# Interface changes in an antibody Fv designed against an RNA-binding domain

The target was a double-stranded RNA-binding (DRBM) domain of human double-stranded RNA-specific adenosine deaminase. The site covered several strands, a loop bearing aromatic residues, and adjoining helices.

Target sequence: NPVGGLLEYARSHGFAAEFKLVDQSGPPHEPKFVYQAKVGGRWFPAVCAHSKKQGKQEAADAALRVLIG

Starting Fv: VH: EVQLLESGGGLVQPGGSLRLSCAASGFTFSKYEMSWVRQAPGKGLEWVSSISSNSKFIYYADSVKGRFTISRDNSKNTLYLQMNSLRAEDTAVYYCARLLPYNVLDLRTEPVWGQGTTVTVSS VL: QAVLTQPASLSASPGASASLTCTLRSGISSYVPDYYWYQQKPGSPPQYLLRYFSDSYKQQGSGVPSRFSGSKDASANAGILLISGLQSEDEADYYCMIDYLASSVFGGGTKLTVL

The predicted pose of the binder on its target:
Amino acid sequence: NPVGGLLEYARSHGFAAEFKLVDQSGPPHEPKFVYQAKVGGRWFPAVCAHSKKQGKQEAADAALRVLIG
Amino acid sequence: EVQLLESGGGLVQPGGSLRLSCAASGFTFSKYEMSWVRQAPGKGLEWVSSISSNSKFIYYADSVKGRFTISRDNSKNTLYLQMNSLRAEDTAVYYCARLLPYNVLDLRTEPVWGQGTTVTVSS
Amino acid sequence: QAVLTQPASLSASPGASASLTCTLRSGISSYVPDYYWYQQKPGSPPQYLLRYFSDSYKQQGSGVPSRFSGSKDASANAGILLISGLQSEDEADYYCMIDYLASSVFGGGTKLTVL
């Protein structure tokens, strides 16, 4: 659970974490959601998914790859 | 107008040290991640280091880790690069840069580069 | 862990178009790159041209002629800088850049010659 992992990382380091939907496109049956995570005042790379839940998961995973490898 | 002005370059022997400074004006310095980028003679652009707006995230290229230290003083609108244990391969023009907008939605912020300061490391 | 690859050189005739590619190899399949493009002439710092994230989120640099435009080639995982109506002053080195994880990643640069 990357979202849970990121929130735990942030809490243990004294950082705030949040997610932002930065773009939404595509037809209703094939939507695209672009998310970025912000941790400790820094925005992490944008990711795209077909649901808001998956978008947050992918954004969290991208941030964790920077923060823990 | 948005300006970045580097200083502190010069000729130094291998093993020596230099401190580069970058004076920023024309924008709210404390809101932006700042970077150093270098270019060896006849070569391409190489990212060296970046520091977040609040200094909580600092990153270095592998080639400079342990030898270079980036810092900033937001009250003086100044970015710094302390360079220790200099080697011949560190010879380059060093640019101060604001490379990134606030986030992907920020369509008003443009990258800004300084004019560069030359560091020459030779015996 | 991202690498941007650009061809080392490209030649094109005045008035023609040049398509400069910037191919991304990344370890994150869902990553959506925001490609930045710079022009550099000898003795000068890089000059910002444009960035392209999507048709909805793109930016032309101040004073940059409209004959410079950006796009993506999804099948090649690449950013594209298109220069149409080539002029002799377009002869320069061109660099692409992305913000990837902990670092800014630059391509190796393409030397564009206008013959």

Binder residues are marked heavy or light, and all others belong to the target. Numbering is sequential along each chain, not by an antibody scheme. All structures and outcomes came from prediction rather than measurement. Each round modified the best design so far, called the parent.

## Round 1: light Y31Q

Light Tyr31, in CDR-L1, rested against target Pro45. The predicted result of Y31Q was far poorer binding, and the parent was kept. The variant could not be placed reliably, so lost ring packing against the proline is only a possible explanation.

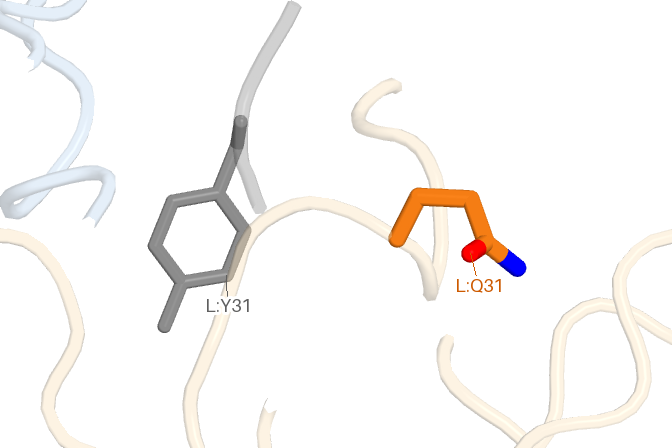
Light Y31Q, with the old binder overlaid on the new pose (old side chain gray, new orange); no target residue, otherwise blue, is near enough to appear. Dashes in these pictures mark polar contacts in a single prediction; the discussion ignores those that don't recur across predictions.

## Round 2: light I28W + Y57H

Light Ile28 contacted target Ala62 and Arg65, while light Tyr57 touched Asp23 and hydrogen-bonded to the Val22 backbone. The variant was predicted to bind more tightly and became the parent.

Light Trp28 additionally reached Pro45 and Val47, whereas light His57 kept only the Asp23 contact. Heavy Val104 gained a backbone hydrogen bond to Gln36. The broad indole may have helped by spanning loop, strand and helix, although neither change was tested alone.

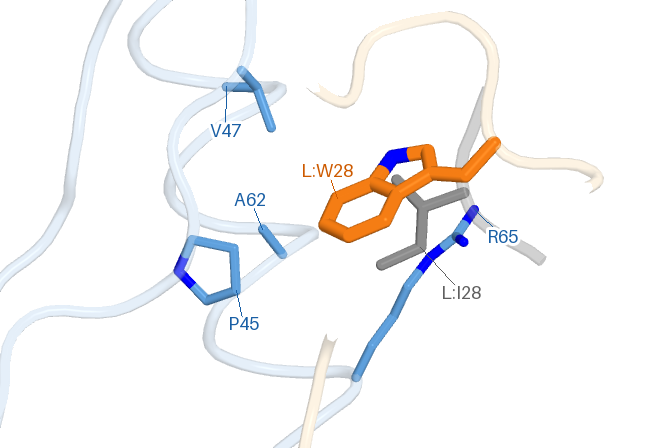
Light I28W with target Pro45, Val47, Ala62 and Arg65.

## Round 3: heavy V104I

Heavy Val104, in CDR-H3, lay against target Val22 and Gln36. In silico, the V104I variant's affinity was on par with that of the parent, which was retained. Isoleucine preserved both contacts and the backbone bond, suggesting that the extra carbon added little.

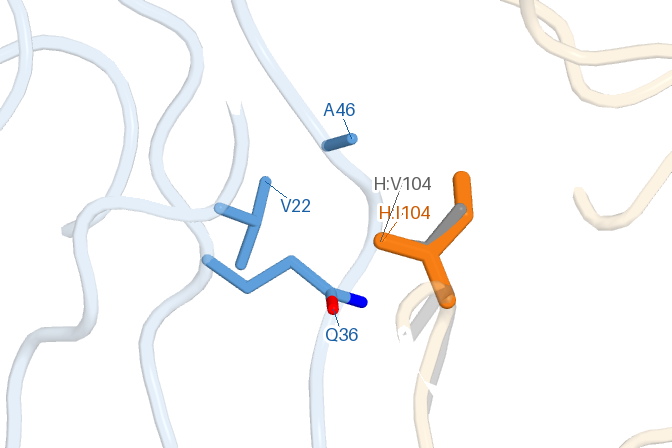
Heavy V104I with target Val22, Gln36 and Ala46.

## Round 4: light S54R

Light Ser54, in CDR-L2, grazed target Asp23. S54R yielded a binder whose predicted grip was probably weaker, and it was set aside. The arginine formed a salt bridge with Asp23, but light His57 lost its contact there, and CDR-H3 lost interactions with Trp43 and Gln36. These losses may have outweighed the ion pair.

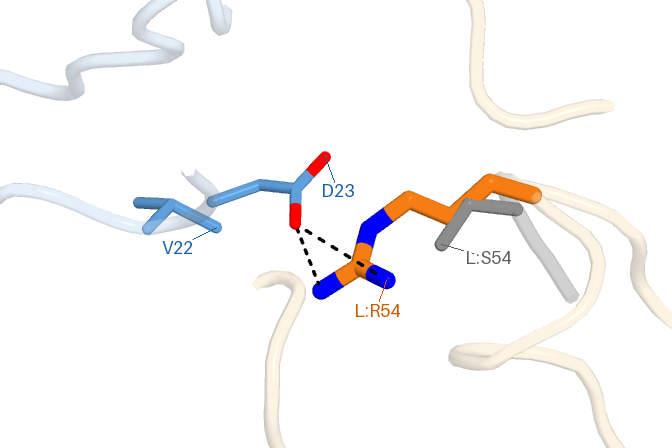
Light S54R with target Val22 and Asp23.

## Round 5: light S30G + Y31L

Light Ser30 hydrogen-bonded to target Glu58 and, backbone to backbone, to Cys48; light Tyr31 lay on Pro45. The variant was expected to bind about equally well and was not adopted.

Light Gly30 kept only the backbone bond, and light Leu31 brushed Pro45 and Ala46. The Glu58 bond thus seemed dispensable, and leucine may have been tolerated better than glutamine because it is nonpolar.

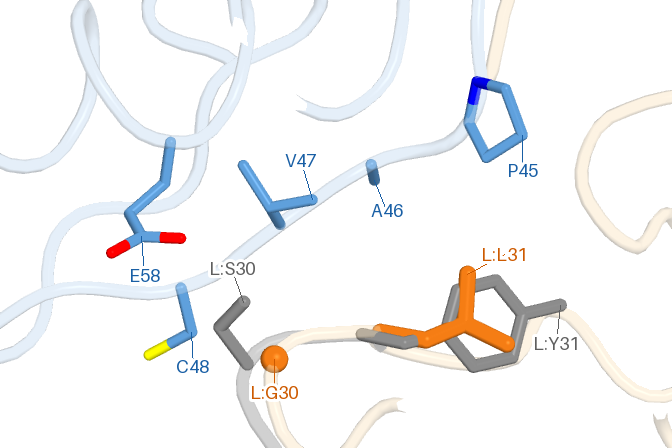
Light S30G + Y31L with target Pro45, Ala46, Cys48 and Glu58.

## Round 6: heavy V104F + light W28M

Heavy Val104 contacted target Val22 and Gln36, and light Trp28 covered Pro45, Val47, Ala62 and Arg65. The computed result was poorer binding, so the parent stood.

Heavy Phe104 lost Gln36, including the backbone bond, and light Met28 retained only Ala62. Excess bulk at the former position or reduced coverage at the latter could have been responsible.

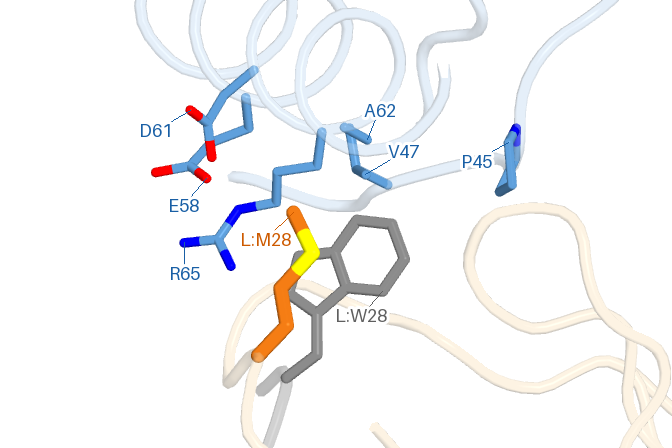
Light W28M with target Pro45, Val47, Ala62 and Arg65.

## Round 7: heavy S53Q + K56N

In CDR-H2, heavy Ser53 had no consistent contact, and heavy Lys56 leaned on target Phe15. With both changes, the Fv was modelled to bind more tightly and became the parent.

Heavy Gln53 just reached Gly41, heavy Asn56 stayed on Phe15, and heavy Asn54 lost its bond to the Gly40 backbone. These contacts did not explain the gain.

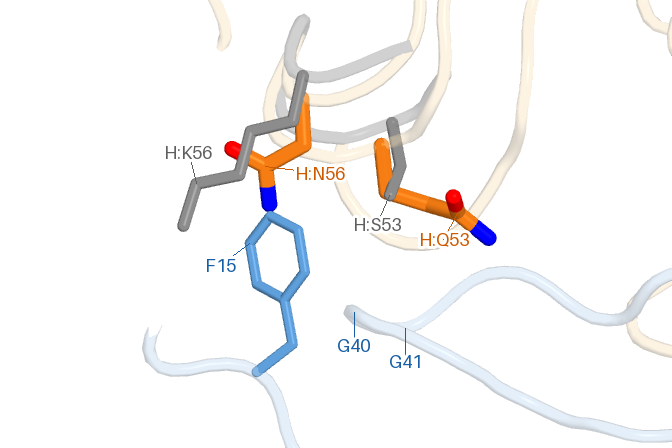
Heavy S53Q + K56N with target Phe15, Gly40 and Gly41.

## Round 8: light A102Y

Light Ala102, in CDR-L3, sat against target Val66. In silico, A102Y left affinity about level, and it was not carried forward. The tyrosine only skimmed Val66. CDR-H2 gained contacts with Gly40 and Phe44 while light Trp28 lost Pro45 and Val47, shifts that may have cancelled out.

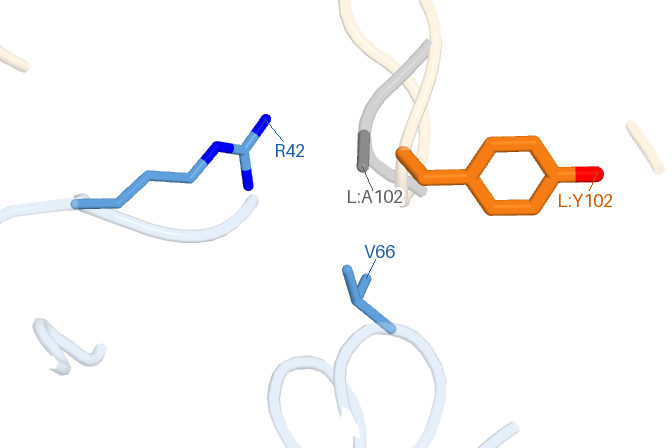
Light A102Y with target Arg42 and Val66.

## Round 9: heavy T109E + light L101Y

Heavy Thr109 made no lasting contact, and light Leu101 touched target Arg65 and Val66. The changes yielded a binder predicted to grip far more firmly, which became the parent.

Light Tyr101 kept both contacts and added a hydrogen bond to Arg65, while heavy Glu109 remained unengaged. Heavy Tyr102 traded its Lys38 bond for a backbone bond to Gln36, which heavy Val104 lost, and gained Phe44 and Pro45. A ring with a polar tip plausibly suited the Arg65 and Val66 surface, but neither change was isolated.

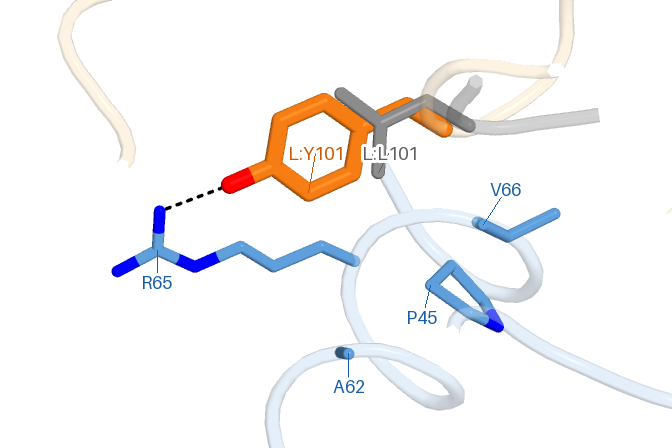
Light L101Y with target Pro45, Ala62, Arg65 and Val66.

## Round 10: heavy Y102F + light S30G

Heavy Tyr102 lay across target Trp43, Phe44 and Pro45, with a backbone bond to Gln36; light Ser30 bonded to Cys48 and Glu58. The variant was expected to bind far worse and was discarded.

No dependable model of the complex emerged. Because light S30G had been tolerated in round 5, the missing tyrosine hydroxyl was the likelier cause, although the background differed and the parent's contacts showed no role for that group.

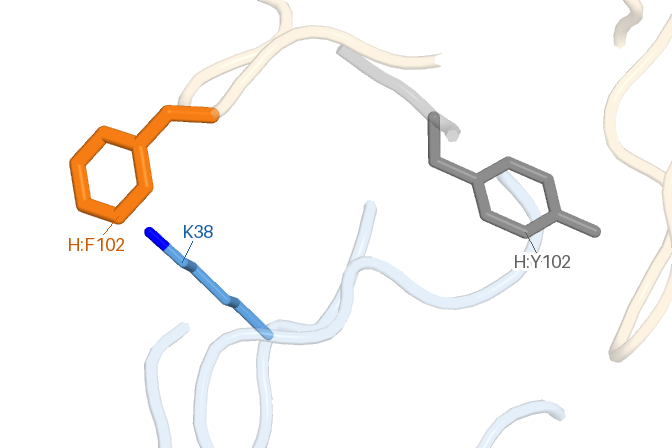
Heavy Y102F with target Lys38, the old binder overlaid on the new pose.

## Round 11: heavy P101R

Heavy Pro101, in CDR-H3, made glancing contact with target Arg42 and Trp43. P101R improved predicted binding and was carried forward.

The arginine itself only brushed Trp43. However, heavy Asn103 regained Trp43, and hydrogen bonds formed from heavy Tyr59 to Arg42 and from light His57 to Asp23. The benefit was perhaps indirect, with removal of the rigid proline letting the loop settle.

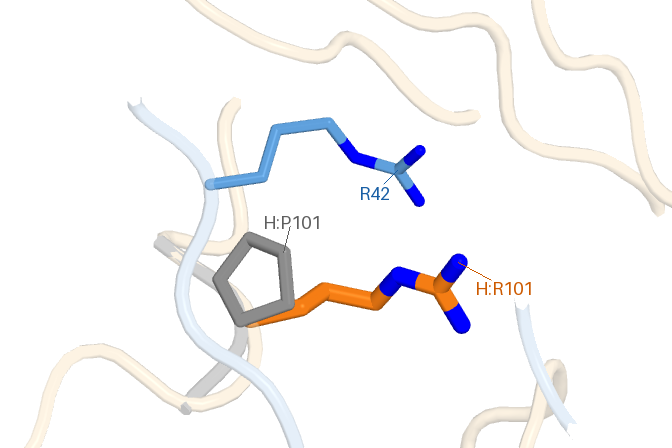
Heavy P101R with target Arg42.

## Round 12: heavy L105D + light W28S

Heavy Leu105 contacted target Lys20, Val22 and Trp43, and light Trp28 covered Pro45, Val47 and Ala62. The variant was predicted to bind more loosely, and the parent remained.

Heavy Asp105 formed a salt bridge with Lys20 but gave up Val22 and Trp43, while light Ser28 had no stable partner. The ion pair apparently could not repay the nonpolar packing lost at both positions.

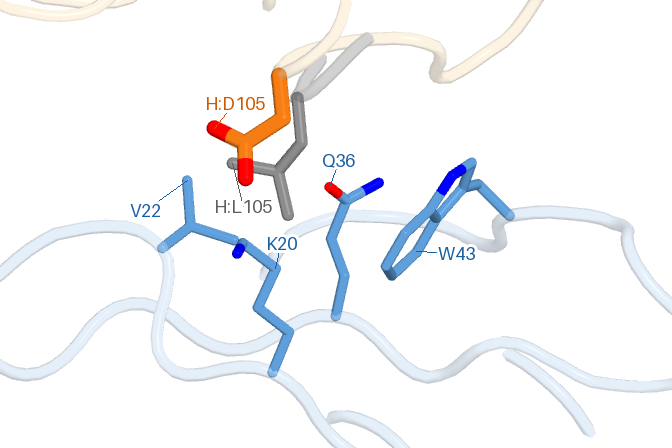
Heavy L105D with target Lys20, Val22, Gln36 and Trp43.

## Round 13: heavy E33D + light S56R

Heavy Glu33 and light Ser56 lightly touched target Arg42 and Asp23, respectively. In silico, the variant's affinity roughly matched the parent's, and neither change was kept.

Heavy Asp33 made a salt bridge with Arg42, and light Arg56 stayed peripheral. Heavy Tyr59 lost its Arg42 bond and Val66 packing, possibly offsetting the gain.

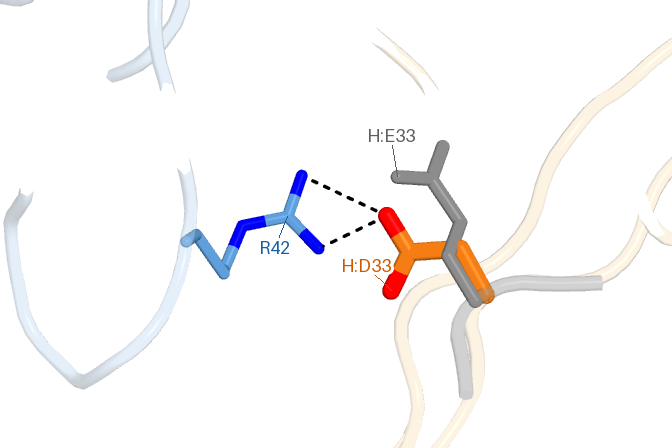
Heavy E33D with target Arg42.

## Round 14: heavy Y102M + L105W

Heavy Tyr102 engaged target Gln36, Trp43, Phe44 and Pro45, and heavy Leu105 met Lys20, Val22 and Trp43. The changes yielded a binder modelled to grip less firmly, and they were dropped.

Heavy Trp105 kept leucine's partners, whereas heavy Met102 merely grazed Gln36 and Trp43. This pointed to the lost tyrosine ring, without excluding a cost from the larger tryptophan.

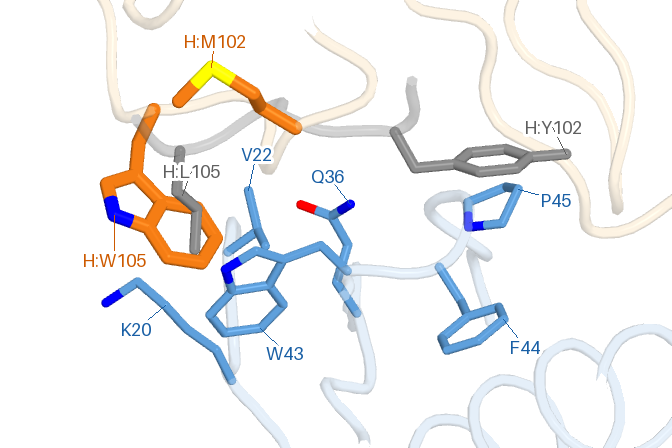
Heavy Y102M + L105W with target Lys20, Val22, Gln36, Trp43, Phe44 and Pro45.

## Final design

The best design arose in round 11 and was predicted to bind far better than the starting Fv. It carried heavy S53Q + K56N + P101R + T109E and light I28W + Y57H + L101Y, and its interface was modelled with confidence.

Final Fv: VH: EVQLLESGGGLVQPGGSLRLSCAASGFTFSKYEMSWVRQAPGKGLEWVSSISQNSNFIYYADSVKGRFTISRDNSKNTLYLQMNSLRAEDTAVYYCARLLRYNVLDLREEPVWGQGTTVTVSS VL: QAVLTQPASLSASPGASASLTCTLRSGWSSYVPDYYWYQQKPGSPPQYLLRYFSDSHKQQGSGVPSRFSGSKDASANAGILLISGLQSEDEADYYCMIDYYASSVFGGGTKLTVL

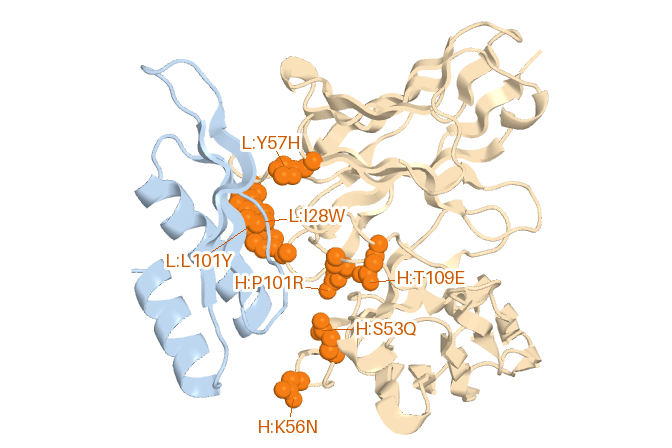
The final complex, with the target pale blue, the binder pale orange and side chains differing from the start as orange spheres.

## What the target favored

The predictions favored aromatic side chains around target Pro45 and the nearby helix: heavy Tyr102 across Trp43 to Pro45, light Trp28 over Pro45, Val47 and Ala62, and light Tyr101 on Arg65 and Val66. Support for each came from paired changes. Heavy Phe57 and Tyr59, never varied, extended this coverage to Phe15, Arg42 and Leu67.

Along the strands, the models favored medium-sized aliphatic residues at heavy positions 104 and 105. Light Ser30 and Val32 supplied backbone bonds to Cys48 and Ala46, and light Ser54 and His57 hydrogen-bonded to Asp23.

The predictions argued against glutamine at light position 31, and against variants that replaced heavy Tyr102 or shrank light Trp28. New salt bridges to Lys20, Asp23 or Arg42 brought no predicted gain when existing packing was lost alongside them.